Editing a nanobody against a death-on-curing family toxin

A glutamate on one of the target's helices stands out at this site, because the starting nanobody's CDR1 and CDR3 loops converge on it. The target is a death-on-curing family toxin from a type II toxin-antitoxin system of Lactobacillaceae.

Target sequence: MDLNYILNSPLDQNTTEEANAQQTNEILDLLYKTVQPKLAGRGKTVYKIKDDKIQLQTEADKINIQINKREMDFLSVEDIIELNKEAQSLFEEEGIYGVAGLKDRGIVETAVNNIGKNSVVFGQDQFPTVSRKAAHLWFKLARYQAFNNGNKRTGLLATLNFLENNSYHVQYEELNLDKNYFYAVSKKIANDEWNEKDIQNFILKVCKLNLKEVHHD

Starting nanobody: EVQLVESGGGLVQAGDSLRLSCTASGRTISIYYVAWFRQAPGKEREFVSVIRVRNSRTDYADSVRGRFSISADSAKNTVYLQMNSLKPEDTAVYYCAVGAANLLDRLLAELVKPHWGQGTQVTVSS

In silico complex, binder last:
Amino acid sequence: MDLNYILNSPLDQNTTEEANAQQTNEILDLLYKTVQPKLAGRGKTVYKIKDDKIQLQTEADKINIQINKREMDFLSVEDIIELNKEAQSLFEEEGIYGVAGLKDRGIVETAVNNIGKNSVVFGQDQFPTVSRKAAHLWFKLARYQAFNNGNKRTGLLATLNFLENNSYHVQYEELNLDKNYFYAVSKKIANDEWNEKDIQNFILKVCKLNLKEVHHD
Amino acid sequence: EVQLVESGGGLVQAGDSLRLSCTASGRTISIYYVAWFRQAPGKEREFVSVIRVRNSRTDYADSVRGRFSISADSAKNTVYLQMNSLKPEDTAVYYCAVGAANLLDRLLAELVKPHWGQGTQVTVSS
């Protein structure tokens, strides 16, 4: 059975070749994880990579993936401020208040700029992949007081939206993840129990790629 | 404060088409999911379709897949639901909802409190 998909794969045109190679390898690892459940049985899997196409084949199935390179899609400071307004509805903590949300715009600006326009320092990208950038974004927003309220919730929403902007999808239903689980993770980040590597490893563990199925009707 | 106004409902015959609009004001919808739900008399509100506006990723309830199409026009802050091949079973009040997370996912529906419109009536006669 032939299955055809399109992947909009993120590429940062303002980074190093080494960082883009790391991003490509991360995409390939997640792609394998994403497509394995779609194959009928496990059988022997053979794959071919040619230019912008990846083909995975067993005795019973063939999966063809068209890779479309897209510019990596970053959140703006304004996007994150808007997400803070939504964050008040997420977790039931004591005393969610309607005080205007922004306390320190500089914290938001630093988080956005570090993963974006300022990520390359002395020829080396400090945050070379979507997962590494997402980890830094979550860390900065959950741990520091950019907003009067909802910082952990804002960090979560920003991270989920940044991942979705770049074809990453958290496997909520497959892994039975609920709001209490994500609240616990956000607390570990805010309390220094998880560093950025721990956050990155979590993201890679729970994510798969968004593939667009193509129908030839 | 975000406000949603649905329009485009009406009375039509089976097999006809309608196009619903959901226009947002107070906030831009570019970072949001916009969904259509419907509620027939005496029934629970049910999911119809969702779009993530930023990247146009869509999904549909099985009962409407292939007949309905959701789209967004970010410049007009508007989401559309094109409804083709309408059936009497599609008769309902149609609501749009906006939230920062996908309202279809069981987990994500617990993470946000959506903003709802007032609804628009669609009636499909035999």

That glutamate is target E86, met by binder R27, Y32, A100 and H115. CDR2 brings arginines to target D73, D79 and E164, while CDR3 leucines lie against target Y172, K179 and F182. Residues are numbered sequentially along each chain, without an antibody scheme. Every structure and binding change here is computed rather than measured. Each variant edits the parent, the best nanobody so far.

1. Benchmarked against the parent, the L103->F variant ranks higher for predicted binding. Neither side chain at this CDR3 position keeps in contact with the target. Elsewhere, binder R106 gains a salt bridge to target E173, and binder Y32 lets go of target E82. The benefit may be indirect, through loop shape. This variant becomes the parent.

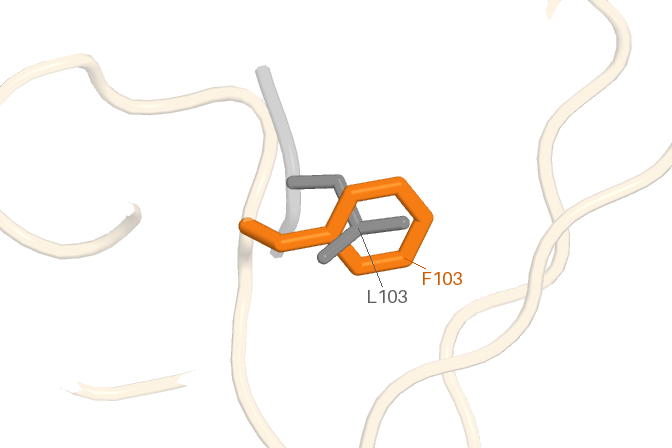
L103->F is shown with the old side chain gray and the new one orange; target residues, blue in close-ups, are too distant to appear. Here and below, any dashes link polar atoms that lie close in one sampled model; some don't hold up in repeat predictions, and the text doesn't count them.

2. A100->V, in CDR3, is predicted to be about equivalent to the parent. Valine keeps alanine's contacts with target E86 and N161 and also reaches L83 and L157. Binder R106 loses its salt bridge, however, which may offset the added hydrophobic packing. Alanine stays.

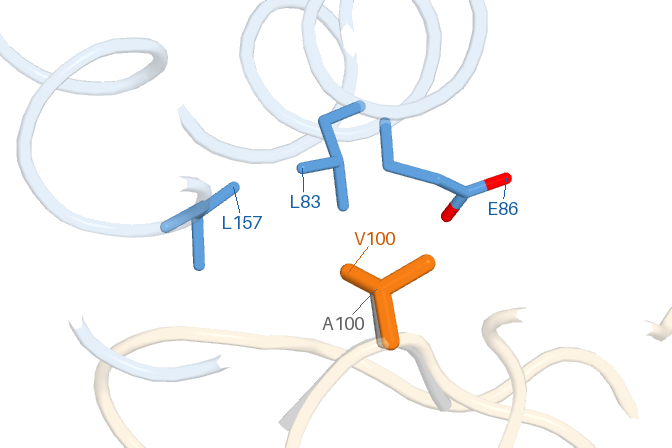
A100->V is shown beside target L83, E86 and L157.

3. The variant with R52->Y in CDR2 and L108->V in CDR3 gives roughly unchanged predicted affinity. Tyrosine preserves arginine's hydrogen bonds to target N161 and N165, except the one to the N161 backbone, and rests on N165 instead of E164. Valine still meets target Y172. Much of the same work gets done, and neither edit is kept.

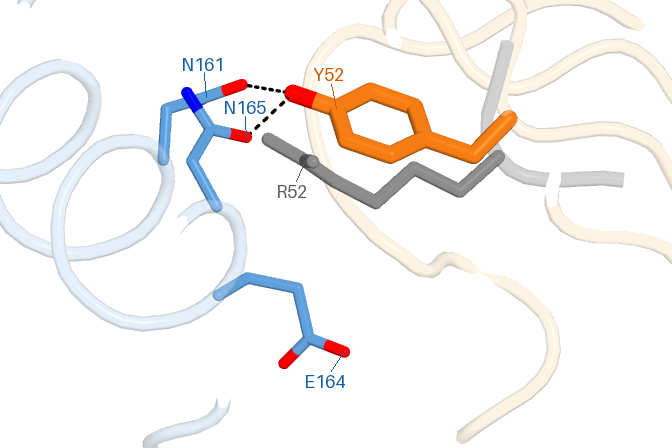
R52->Y is shown with target N161, E164 and N165.

4. Compared with the parent, the variant with Y33->F in CDR1 and L108->F ranks lower for predicted binding. Position 33 loses only a glancing contact with target E164. The bulkier F108 leaves target Y172 for L160, and binder R52 and N55 lose hydrogen bonds to the target backbone. A loosened CDR2 may explain the loss, though neither edit can be singled out. Both are dropped.

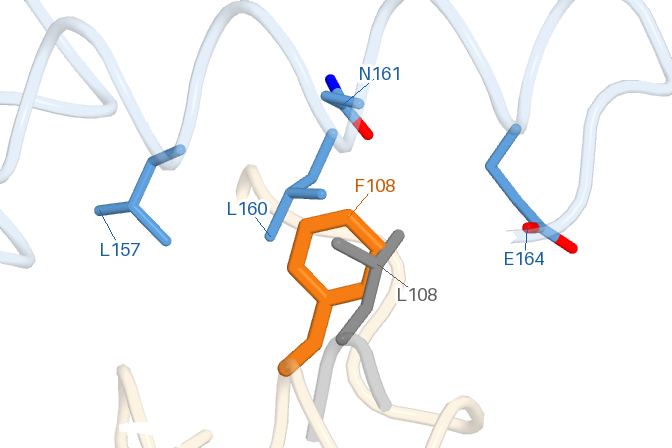
L108->F is shown near target L157, L160, N161 and E164, with the old binder laid onto the new pose.

5. A100->H with R106->N, both in CDR3, is about equivalent to the parent in modelled binding. Histidine hydrogen-bonds to target E86 and N161, while asparagine gives up the salt bridge to target E173. The pose shifts, taking binder R52 from target N161 and E164 to D73. These trades appear to cancel, and the parent stands.

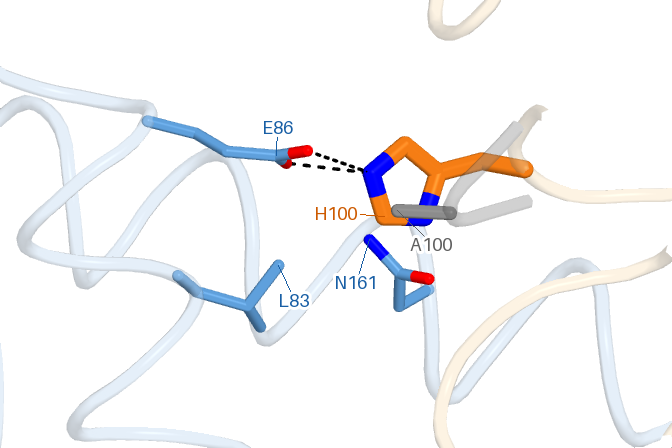
A100->H is shown with target L83, E86 and N161, with the old binder overlaid on the new pose.

6. The CDR3 variant A101->Y with P114->I brings a predicted affinity gain. Alanine only grazes target L157, whereas tyrosine lies against L160 and E164. Position 114 has no lasting target contact before or after. Binder L111 also trades target L156 for Y183. A broad ring covering surface beyond alanine's reach is a plausible cause, but removing proline may also free the backbone. Both edits carry forward.

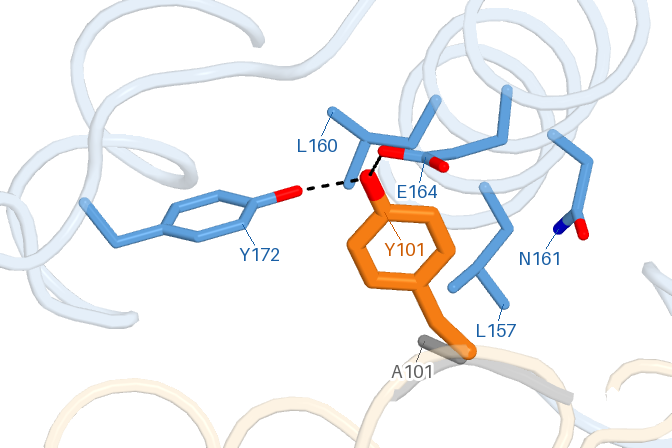
A101->Y is shown among target L157, L160, N161, E164 and Y172.

7. Set against the parent, the variant with N55->T in CDR2 and L104->G in CDR3 ranks far lower for predicted binding. Threonine replaces a faint contact with target E164 by packing against N165, and position 104 holds no target residue in either form. The contacts do little to explain so large a loss; glycine may make CDR3 too flexible. Neither edit is kept.

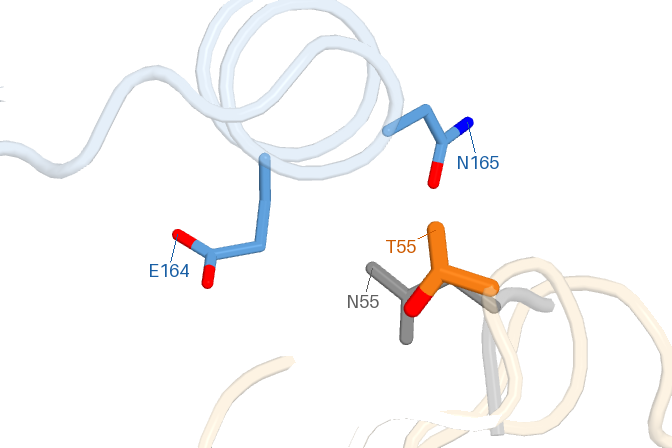
N55->T is shown beside target E164 and N165.

8. Y33->D in CDR1 with A109->R in CDR3 is predicted to bind more strongly than the parent. Neither new side chain steadily touches the target. Elsewhere, binder R54 gains packing against target N165 and binder L108 against target D178, while binder R52 loses its bond to the backbone of target N161. The cause is unclear and probably indirect. Both edits join the parent.

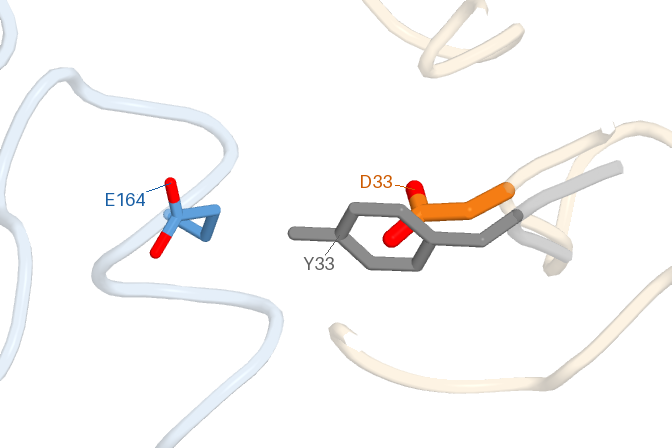
Y33->D is shown with target E164.

9. The variant A100->P with L108->I shows a predicted affinity loss. Proline, which has no backbone NH, touches target L83 and E86 but loses alanine's backbone hydrogen bond to N161. Isoleucine leaves target Y172, D178 and F182 for L160. The pose shifts, placing binder R57 near the like charge of target R70. Either edit could be responsible, and both are dropped.

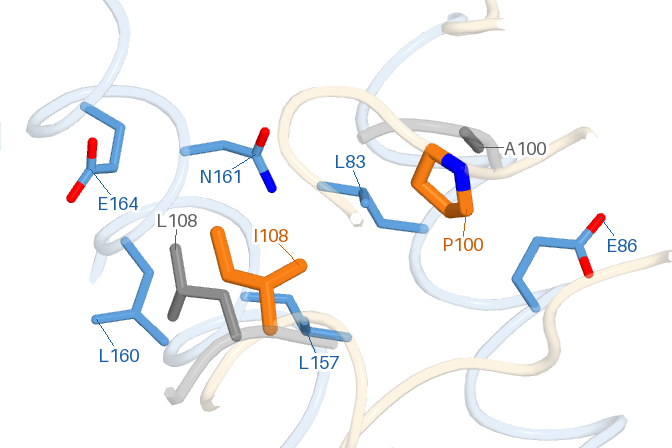
A100->P and L108->I are shown with target L83, E86, L157, L160, N161 and E164, with the old binder laid onto the new pose.

10. Benchmarked against the parent, the CDR1 variant Y32->R ranks far lower for predicted binding. Tyrosine rests on and hydrogen-bonds to target E86; arginine instead forms salt bridges with E82 and E86. The charges match, yet binder R52, R54 and N55 all lose hydrogen bonds. The local gain seems to come at CDR2's expense, and tyrosine stays.

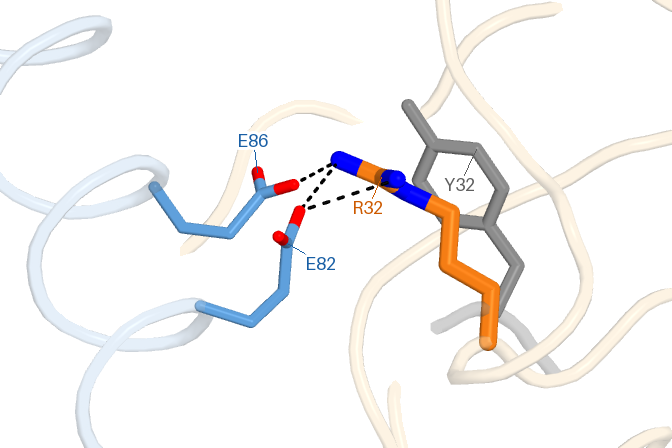
Y32->R is shown with target E82 and E86, with the old binder overlaid on the new pose.

11. N55->T with L107->S, in CDR2 and CDR3, is about equivalent to the parent in computed binding. Threonine again meets target N165. Leucine spans target E173, N176, L177 and D178, while the small serine keeps only D178. Tolerance of T55 here points toward L104->G as the trouble in variant 7, although the parents differ. The parent is unchanged.

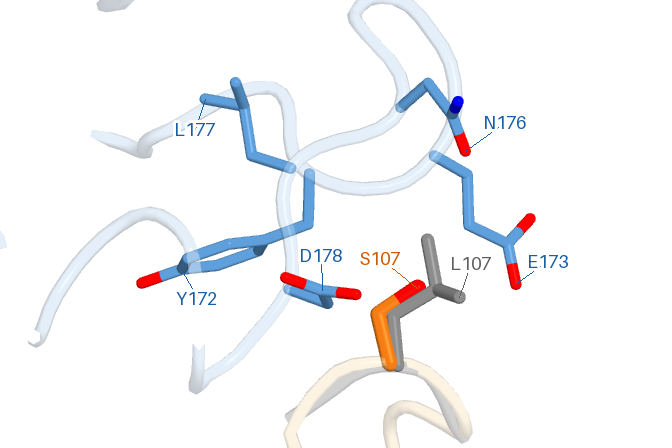
L107->S is shown beside target Y172, E173, N176, L177 and D178.

12. The variant Y101->Q with L107->F gives a large predicted affinity loss. In the parent, Y101 lies against target L160, N161 and Y172 and hydrogen-bonds to Y172; glutamine merely brushes N161 and E164. Phenylalanine keeps leucine's contacts and adds target Y172. Binder L108 loses target D178 and F182, and binder E110 loses its salt bridge to target K179. The missing tyrosine is the likelier cause, though crowding by F107 is possible. Both edits are dropped.

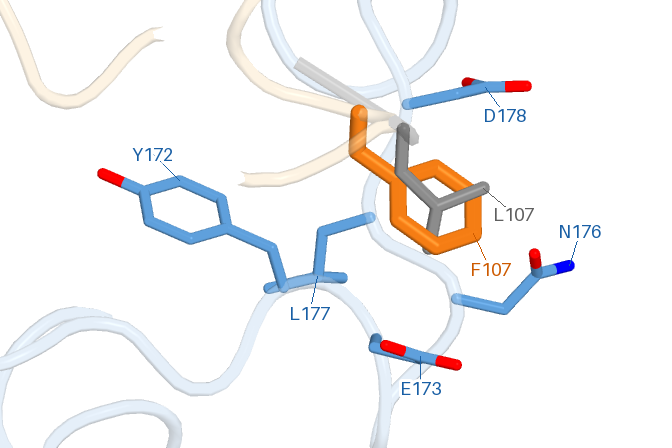
L107->F is shown with target Y172, E173, N176, L177 and D178.

13. Compared with the parent, the Y32->K variant ranks far lower for predicted binding. Like arginine, lysine forms salt bridges with target E82 and E86. The pose shifts, and binder R52 leaves target N161 and E164. A positive charge here again appears to pull CDR2 out of place, so tyrosine remains.

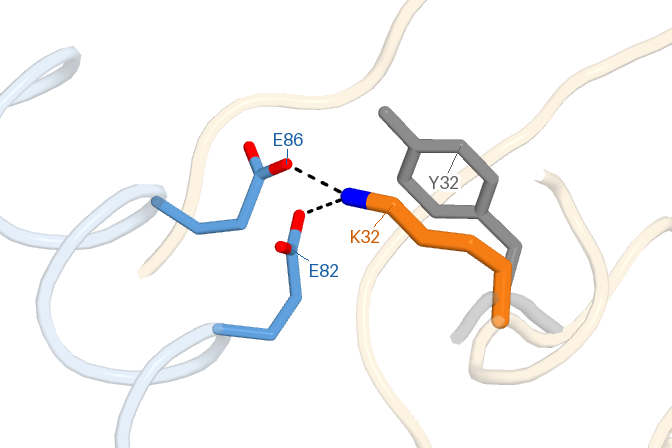
Y32->K is shown with target E82 and E86, with the old binder laid onto the new pose.

14. Y32->F is predicted to bind about as strongly as the parent. The ring still rests on target E86, without the hydrogen bond. Taken with the arginine and lysine variants, this suggests that the neutral ring matters more than its hydroxyl. The edit is not kept.

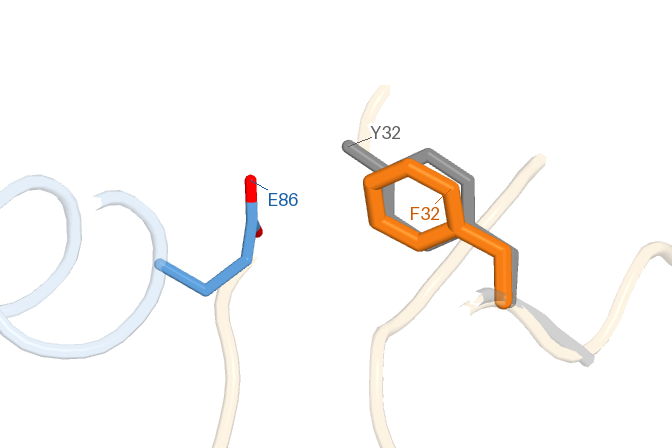
Y32->F is shown beside target E86.

15. The variant L107->R yields approximate parity in predicted affinity. Arginine keeps leucine's packing against target E173 and D178, loses N176 and L177, and forms no salt bridge despite its acidic neighbours. As with serine, the position seems permissive. Leucine stays.

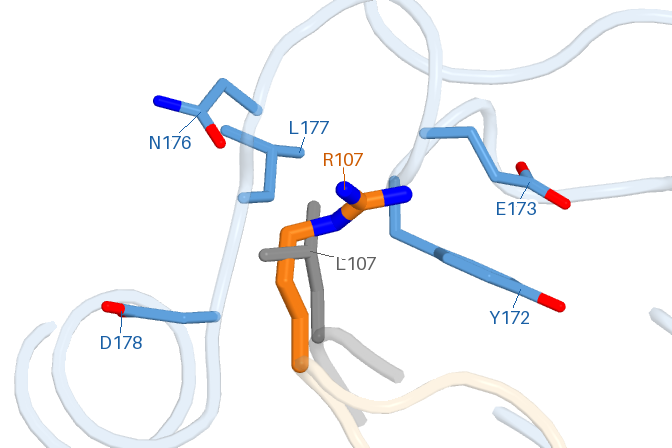
L107->R is shown near target Y172, E173, N176, L177 and D178.

The best design overall is variant 8, which carries Y33->D, A101->Y, L103->F, A109->R and P114->I. It ranks far above the start for predicted binding, and its interface is modelled with confidence.

Final nanobody: EVQLVESGGGLVQAGDSLRLSCTASGRTISIYDVAWFRQAPGKEREFVSVIRVRNSRTDYADSVRGRFSISADSAKNTVYLQMNSLKPEDTAVYYCAVGAYNFLDRLLRELVKIHWGQGTQVTVSS

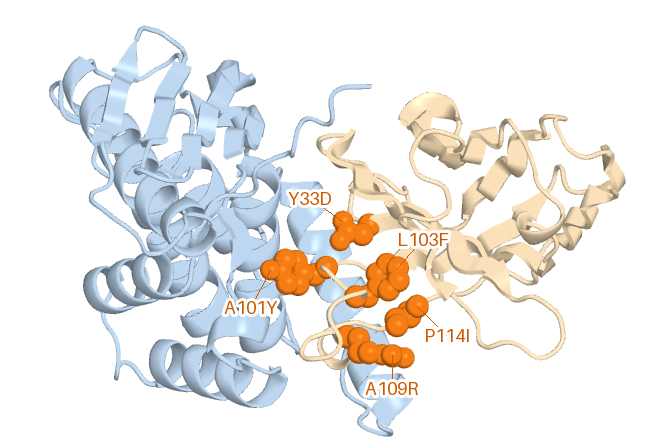
The final complex is shown with the target pale blue, the binder pale orange and the side chains that differ from the start as orange spheres.

Against this target, the predictions favor an aromatic ring at binder position 32, resting on target E86, and probably a tyrosine at 101, spanning target L160, N161 and Y172. They also favor preserving the CDR2 network, in which binder R52 hydrogen-bonds to target N161 and N165, while binder R54 and R57 pair with the target's acidic D73, D79 and E164. Leucine at binder 108 suits target Y172, D178 and F182, alanine suffices at binder 100, and binder 107 accepts varied side chains. Binder F103 helps without a steady target contact, as does the pair D33 and R109.

The predictions argue most clearly against a positive charge at binder 32, however inviting the nearby glutamates look. With less certainty, because the edits come in pairs, they also disfavor glycine at binder 104, glutamine at 101, proline at 100, and side chains at 108 that leave target Y172.